# Antibody Fv substitutions against Rhodobacterales acylphosphatase

Target, acylphosphatase from Rhodobacterales: MLRPMAVRTIISGRVQGVGFRAFTRDAARSRDLRGWVRNRDDGTVEAHVEGPDREIESLLTELGRGPTFGSVSSVETEDVDDTGATGFEIRR

Starting Fv, numbered sequentially along each chain: VH: EVQLVESGAEVKKPGSSVKVSCKASGYTFSLHSIHWVRQAPGQGLEWMGGIQPFLGTAYYAQKFQGRVTITADESTSTAYMELSSLRSEDTAVYYCARRPSIGIQGLDVWGQGTTVTVSS VL: QSALTQPASVSGSLGQSVTISCTGTSSDVGNLKGVSWYQQHPGKAPNLMIYETTRQSGVSNRFSGSKSGNTASLTISGLQAEDEADYYCSSRIANLRTVFGGGTKLTVL

Structure prediction before any mutation:
Amino acid sequence: MLRPMAVRTIISGRVQGVGFRAFTRDAARSRDLRGWVRNRDDGTVEAHVEGPDREIESLLTELGRGPTFGSVSSVETEDVDDTGATGFEIRR
Amino acid sequence: EVQLVESGAEVKKPGSSVKVSCKASGYTFSLHSIHWVRQAPGQGLEWMGGIQPFLGTAYYAQKFQGRVTITADESTSTAYMELSSLRSEDTAVYYCARRPSIGIQGLDVWGQGTTVTVSS
Amino acid sequence: QSALTQPASVSGSLGQSVTISCTGTSSDVGNLKGVSWYQQHPGKAPNLMIYETTRQSGVSNRFSGSKSGNTASLTISGLQAEDEADYYCSSRIANLRTVFGGGTKLTVL
Repeated sequence: MLRPMAVRTIISGRVQGVGFRAFTRDAARSRDLRGWVRNRDDGTVEAHVEGPDREIESLLTELGRGPTFGSVSSVETEDVDDTGATGFEIRR
Repeated sequence: EVQLVESGAEVKKPGSSVKVSCKASGYTFSLHSIHWVRQAPGQGLEWMGGIQPFLGTAYYAQKFQGRVTITADESTSTAYMELSSLRSEDTAVYYCARRPSIGIQGLDVWGQGTTVTVSS
Repeated sequence: QSALTQPASVSGSLGQSVTISCTGTSSDVGNLKGVSWYQQHPGKAPNLMIYETTRQSGVSNRFSGSKSGNTASLTISGLQAEDEADYYCSSRIANLRTVFGGGTKLTVL
């Protein structure tokens, strides 16, 4: 049974300055997932993703593959509260 | 039903290596991490390392860096832990355990444990 | 020693409550992220009881988890004989890394 959910995701690796946030936005939008993505000061990428479990799992798998010139070393997640986000955007 | 089934008990000589397998079933293997935790007789739990199968990236406790190799085979849904240069103090039960990437993210499913005995 | 400190043993009488503490001893675990509690009976694999404050399916509501600062606590109320076991806390840190406490032996008197 699908549960409505949101996850906070921290993605490590060579993930900044390689188009990763735009990749994440487009991949999330194509799945009708909601939320945002941003760079963090420690070199990681943070995403907040709201939607069905199956679509979130599909997104996380694709993020692990990343853009051709980036590389992901880990994808870590936490369950968080759904905030009622509309759309999916890049944040500062 | 989510299950992790480990390979059978091993008796090894000092200086040799052991490779324990952990066959997963009942869930999407690639996304959720597999962790290796050992327990020497009468001792506590000791995290050795873990892997995210879809990334193939493994991380190790510093104590084991250089002696342990953790891998995963997505085609067989099986994780492996190989420990080299065995010593008598490596005698322990070796567990594999799953940590989901979504939902309750503790080590929620454990293998039955593999006893490795290192003696001459 | 361990980056997470637990008392070596605790005891309580049938029907009473006990609390087992788990304290971070380094900056890496000072905030105790993703704290989990495991029960282990002799000869058995550990069993996840609680992740943060959420009980695993089938775990009695006599078990509860809490956190204050760098200390997490497992409270077991209405002690029963089968609660006699070893209890471990763990914490998550970056890059899949996990640390366990040294374990606490619970004796039910």

All structures and changes in binding here are predictions, not measurements.

## CDR-H1 and CDR-H3

Trial 1, VH H32K, gives a large predicted loss. VH His32 only grazes Glu57 on the target's helix, and with lysine the Fv cannot be placed reliably. So light a contact does not explain the loss.

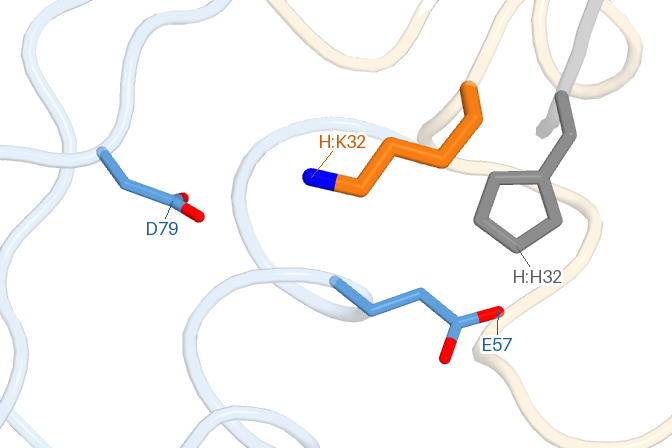
VH H32K is shown with the old side chain in gray, the new one in orange, and target Glu57 and Asp79 in blue. Here and below, any dashes link polar atoms that lie close in one sampled model; the text follows the consensus of the predictions, so the two can differ.

In trial 2, VH G103A is predicted to bind far more weakly. The VH Gly103 backbone hydrogen-bonds to target Asp79, whereas the variant has no dependable binding mode. In the loop as it stands, that bond may need a conformation that glycine adopts most easily.

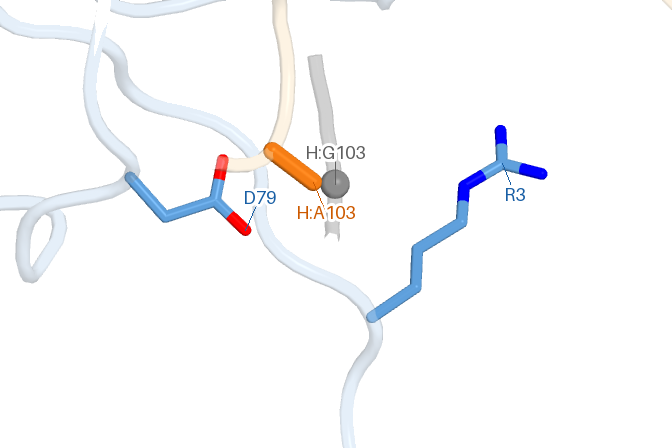
VH G103A is shown with target Arg3 and Asp79.

Trial 3, VH L31N, is expected to be a much weaker binder. VH Leu31 rests against target Glu57, and asparagine leaves the complex uncertain. A shorter, polar side chain probably covers this helix surface poorly.

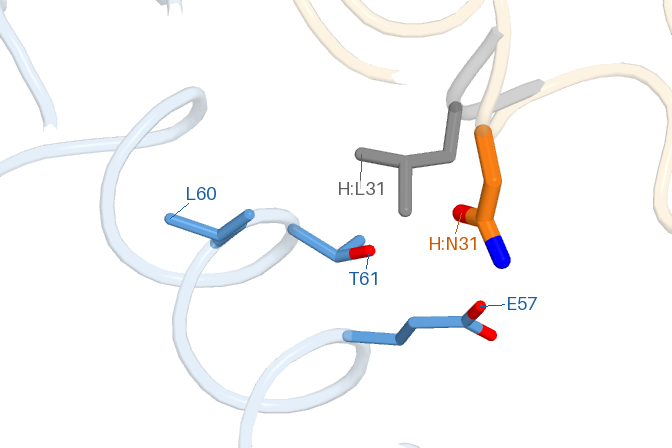
VH L31N is overlaid on the earlier pose beside target Glu57, Leu60 and Thr61.

## CDR-L3 and CDR-H3 along the target strand

Trial 4, VL I93G+A94P, brings a predicted gain and becomes the running best. Both original residues brush target Glu76; afterward VL Pro94 still does, while VL Gly93 has no lasting contact. VL Leu96 also loses its backbone hydrogen bond to target Glu76. The contacts do not explain the gain, which may reflect loop shape, and neither substitution can be credited alone.

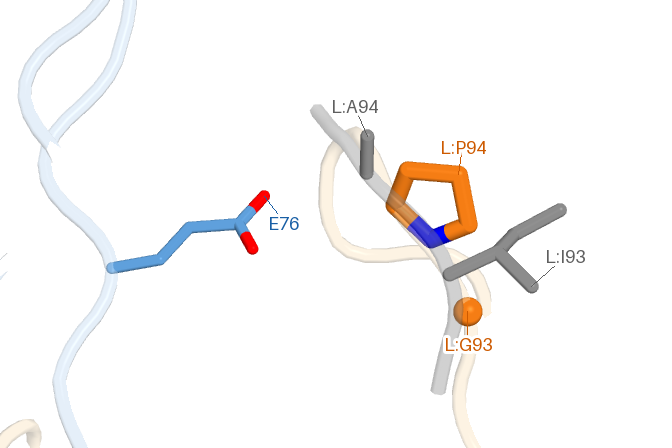
VL I93G+A94P is shown with target Glu76.

Trial 5 adds VH G103R to this new running best, for a large predicted loss. Glycine's backbone bonds to target Asp79, but the arginine variant finds no reliable placement. As with alanine, the current loop may be unable to fit a side chain while keeping that bond.

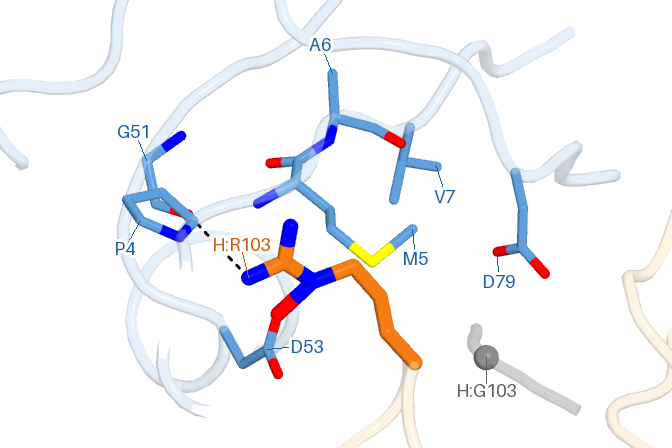
VH G103R appears among target residues including Met5, Asp53 and Asp79.

With VH Q105N, trial 6 is predicted to bind much more weakly. VH Gln105 hydrogen-bonds to the backbone of target Thr77, and the variant yields no trustworthy complex. Asparagine keeps the amide but is one methylene shorter, so it may not reach the strand.

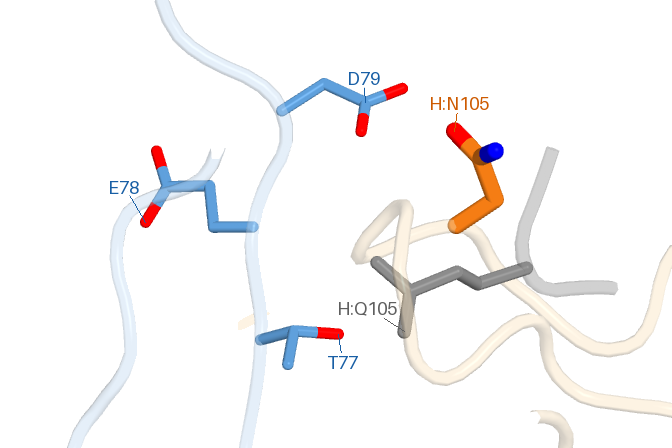
VH Q105N is shown with target Thr77, Glu78 and Asp79.

## CDR-H2 between helix and strand

Trial 7 combines VH F54Y+Q105K, and the predicted loss is large. VH Phe54 lies against target Thr61, Gly64 and Val75, and VH Gln105 bonds to the target Thr77 backbone; the variant's contacts are uncertain. Burying a hydroxyl or trading an amide for a charge could each be costly, but the trial cannot separate them.

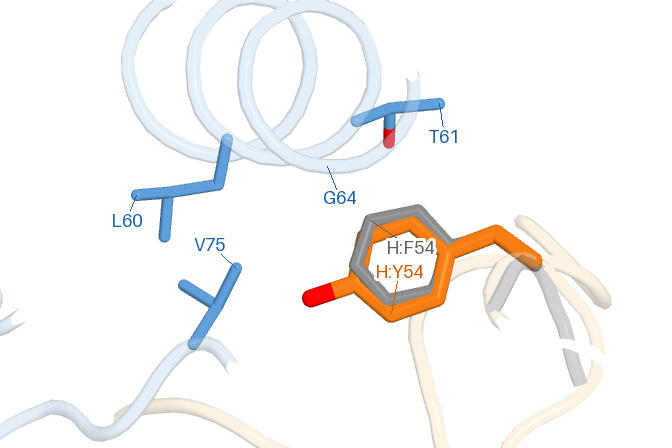
VH F54Y is shown with target Leu60, Thr61, Gly64 and Val75.

VH F54Q, in trial 8, is expected to be a far weaker binder. The ring spanning target Thr61, Gly64 and Val75 is gone, and no convincing complex remains. This suggests that the patch between helix and strand needs nonpolar cover.

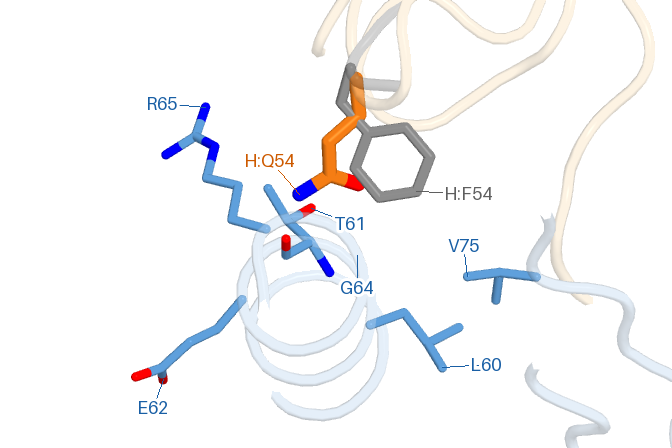
VH F54Q is overlaid on the earlier pose near target Thr61, Gly64 and Val75.

## CDR-L3 and CDR-H1 beside target glutamates

Trial 9, VL P94E, leaves predicted binding about the same, so proline stays. Either residue only skims target Glu76. Tolerance of a like charge suggests that this side chain contributes little to the interface.

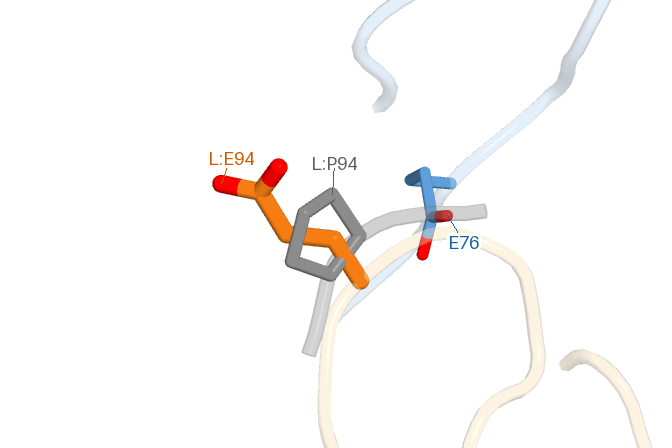
VL P94E is shown with target Glu76.

Trial 10 repeats VH L31N, now with the altered VL, and gives a large predicted loss. VH Leu31 here touches target Glu57 and Leu60, while the asparagine variant again cannot be placed with confidence. The apparent need for a nonpolar residue holds in both backgrounds.

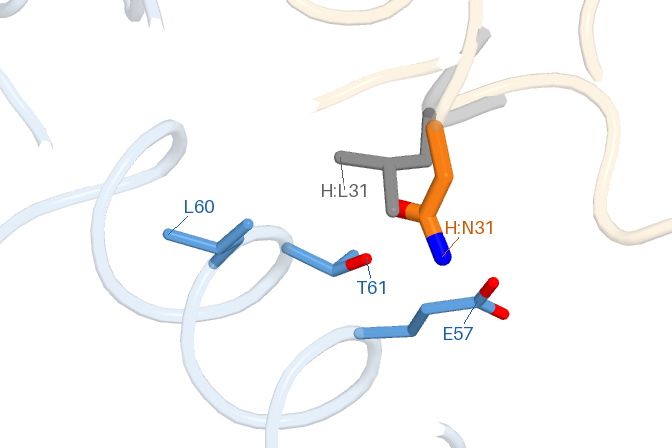
VH L31N is superimposed on the earlier pose with target Glu57, Leu60 and Thr61.

## The VH loops across helix and sheet

In trial 11, VH I102L makes no appreciable predicted difference and is not kept. Isoleucine contacts target Met5, Val7, Asp53 and Glu57; leucine contacts target Val7, Ile56 and Glu57. The two isomers seem to offer comparable packing.

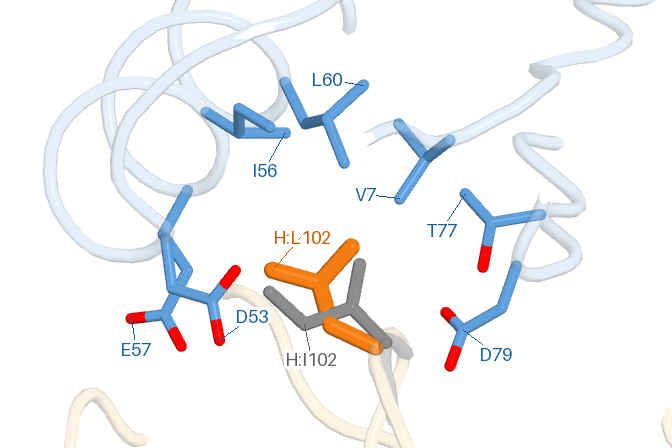
VH I102L appears among target residues including Val7, Asp53, Ile56 and Glu57.

Trial 12, VH L55I+G103Q, is predicted to bind far more weakly. Beforehand, VH Leu55 sits against target Gly64, Val72 and Ser74, and the VH Gly103 backbone bonds to target Asp79; afterward the binding mode is unresolved. Earlier losses at VH 103 make glutamine a suspect, but the isoleucine may also contribute.

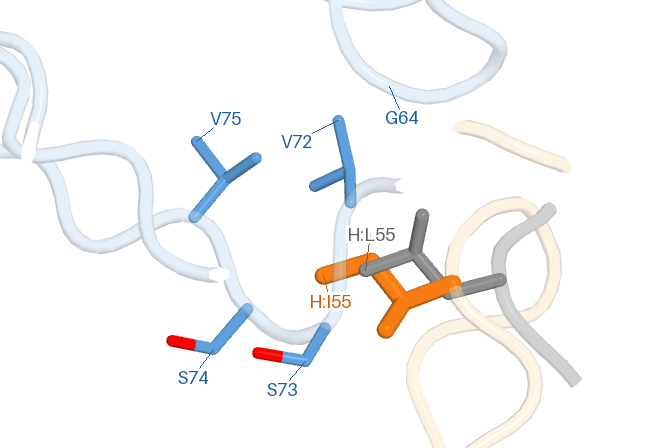
VH L55I is shown with target Gly64 and Val72 through Val75.

VH I102T gives a predicted loss in trial 13. Of isoleucine's packing against target Met5, Val7, Asp53 and Glu57, threonine retains only the Met5 contact, and it adds a hydrogen bond to target Glu57. That bond apparently does not repay the lost nonpolar surface.

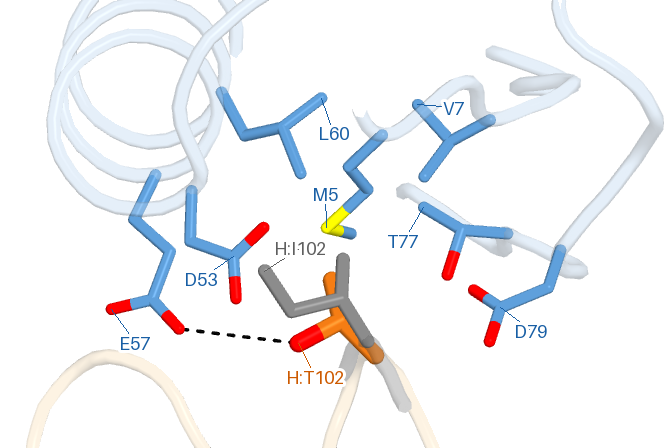
VH I102T appears near target Met5, Val7, Asp53 and Glu57.

Trial 14, VH L31I, is expected to be a stronger binder and becomes the running best. Both side chains lean on target Glu57 and Leu60, so the contacts alone do not explain the gain. Isoleucine, branched closer to the backbone, may fit the helix more snugly while keeping the nonpolar character that asparagine lacks.

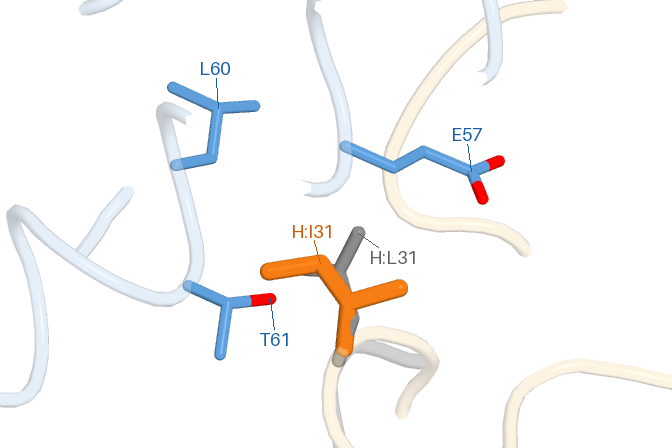
VH L31I is shown with target Glu57, Leu60 and Thr61.

In trial 15, VH S101L is predicted to bind more tightly and is carried forward. Serine offers only a backbone hydrogen bond to target Thr77. Leucine keeps it and also nestles against target Leu60, Val75 and Thr77. Filling this largely hydrophobic space between helix and strand probably outweighs the accompanying loss of the bond from the VH Gly103 backbone to target Asp79.

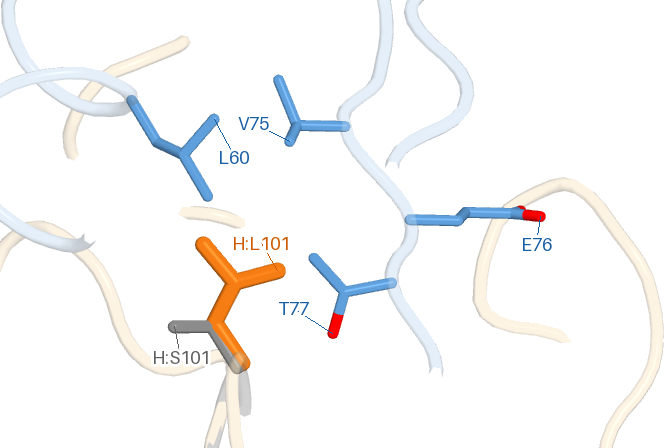
VH S101L is shown with target Leu60, Val75, Glu76 and Thr77.

Trial 16 repeats VH G103R, yielding a predicted gain and a new running best. Glycine by now only grazes target Asp79. Arginine forms salt bridges with target Asp53 and Asp79, lies against the former, and hydrogen-bonds to the target Met5 backbone. Elsewhere, VH Thr57 gains packing with target Ser73, and VH Ile31 loses it with target Leu60.

The same substitution gives a large predicted loss in trial 5, and only VH L31I+S101L distinguishes the two backgrounds. Plausibly, VH Leu101 anchors the loop so that it no longer depends on glycine's backbone bond, freeing arginine to reach the acidic patch.

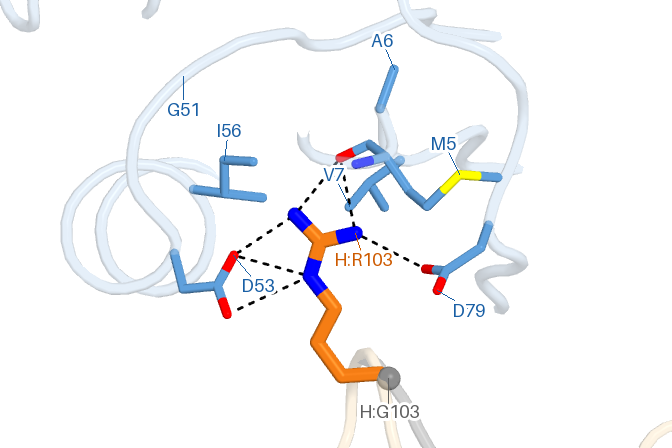
VH G103R is shown near target Met5, Val7, Asp53 and Asp79.

## Around target Thr61 and Arg65

Trial 17, VH S30Y, leaves predicted binding essentially unchanged, and serine stays. Serine hydrogen-bonds to target Arg65, whereas tyrosine lies against target Thr61 and Arg65. The salt bridge from framework VH Glu74 to that arginine also disappears, so added packing may simply offset lost polar contacts.

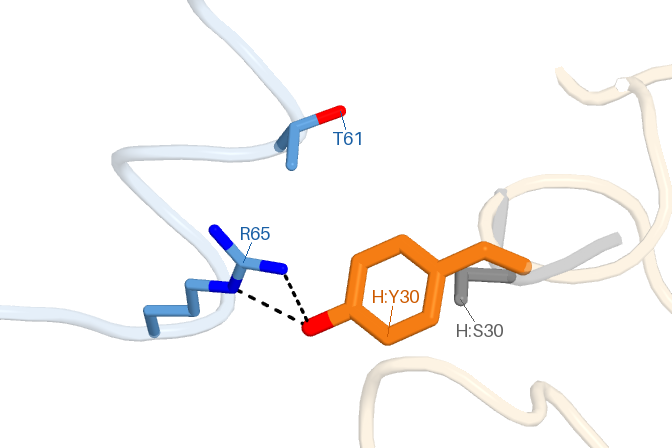
VH S30Y is shown with target Thr61 and Arg65.

Trial 18, VH F54M + VL R92Y, is predicted to bind about as well as the running best and is not kept. Methionine retains phenylalanine's contacts with target Thr61 and Val75 and exchanges target Gly64 for Leu60. VL Arg92 only brushes target Thr77, and tyrosine finds no steady partner. VH Ile102 gains contact with target Val7, but VH Gln52 loses its bond to the target Val75 backbone, and VH Thr57 its bond and packing with target Ser73. Methionine may be an adequate nonpolar stand-in, though neither substitution is tested alone.

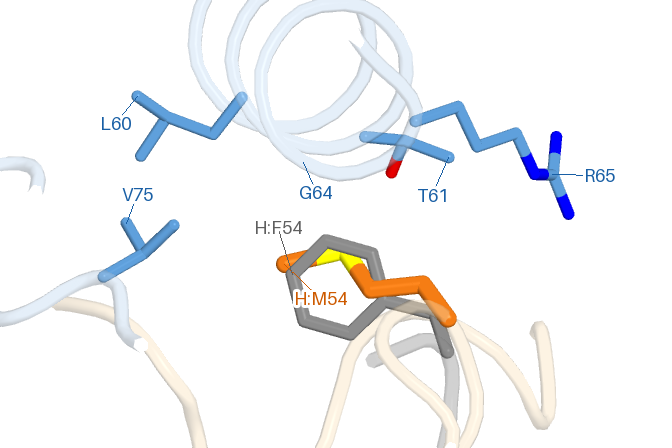
VH F54M appears near target Leu60, Thr61, Gly64 and Val75.

## The whole interface

The overall best design, from trial 16, carries VH L31I+S101L+G103R and VL I93G+A94P. It is expected to be a much stronger binder than the starting Fv, and its interface is modelled with confidence.

Final Fv: VH: EVQLVESGAEVKKPGSSVKVSCKASGYTFSIHSIHWVRQAPGQGLEWMGGIQPFLGTAYYAQKFQGRVTITADESTSTAYMELSSLRSEDTAVYYCARRPLIRIQGLDVWGQGTTVTVSS VL: QSALTQPASVSGSLGQSVTISCTGTSSDVGNLKGVSWYQQHPGKAPNLMIYETTRQSGVSNRFSGSKSGNTASLTISGLQAEDEADYYCSSRGPNLRTVFGGGTKLTVL

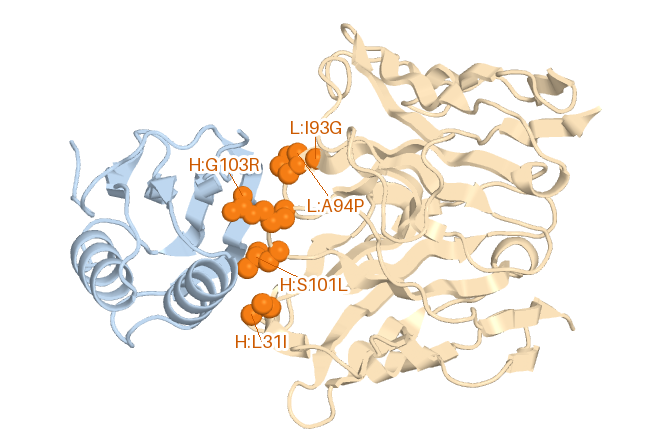
The final complex shows the target in pale blue and the Fv in pale orange, with side chains that differ from the start as orange spheres.

The predictions favor nonpolar cover over the target's helix and neighboring strand: isoleucine at VH 31, phenylalanine or possibly methionine at VH 54, leucine at VH 101, and isoleucine or leucine at VH 102. VH Leu55 extends this cover, though it is never varied alone.

Around that core, they favor polar groups with specific partners. VH Gln52, Thr57 and Gln105 hydrogen-bond to the target strand's backbone, while VH Ser30 and Glu74 hold target Arg65. VL Lys33 pairs with target Glu78, and the VL Asn95 backbone with target Glu76. Of these, only VH Ser30 and Gln105 are tested. Arginine at VH 103 suits target Asp53 and Asp79, but its predicted gain appears only with VH Ile31 and Leu101 present.

The predictions disfavor polar replacements at VH 31, 54 and 102, lysine at VH 32, a shorter amide at VH 105, and replacing VH Gly103 before the nearby hydrophobic packing is in place.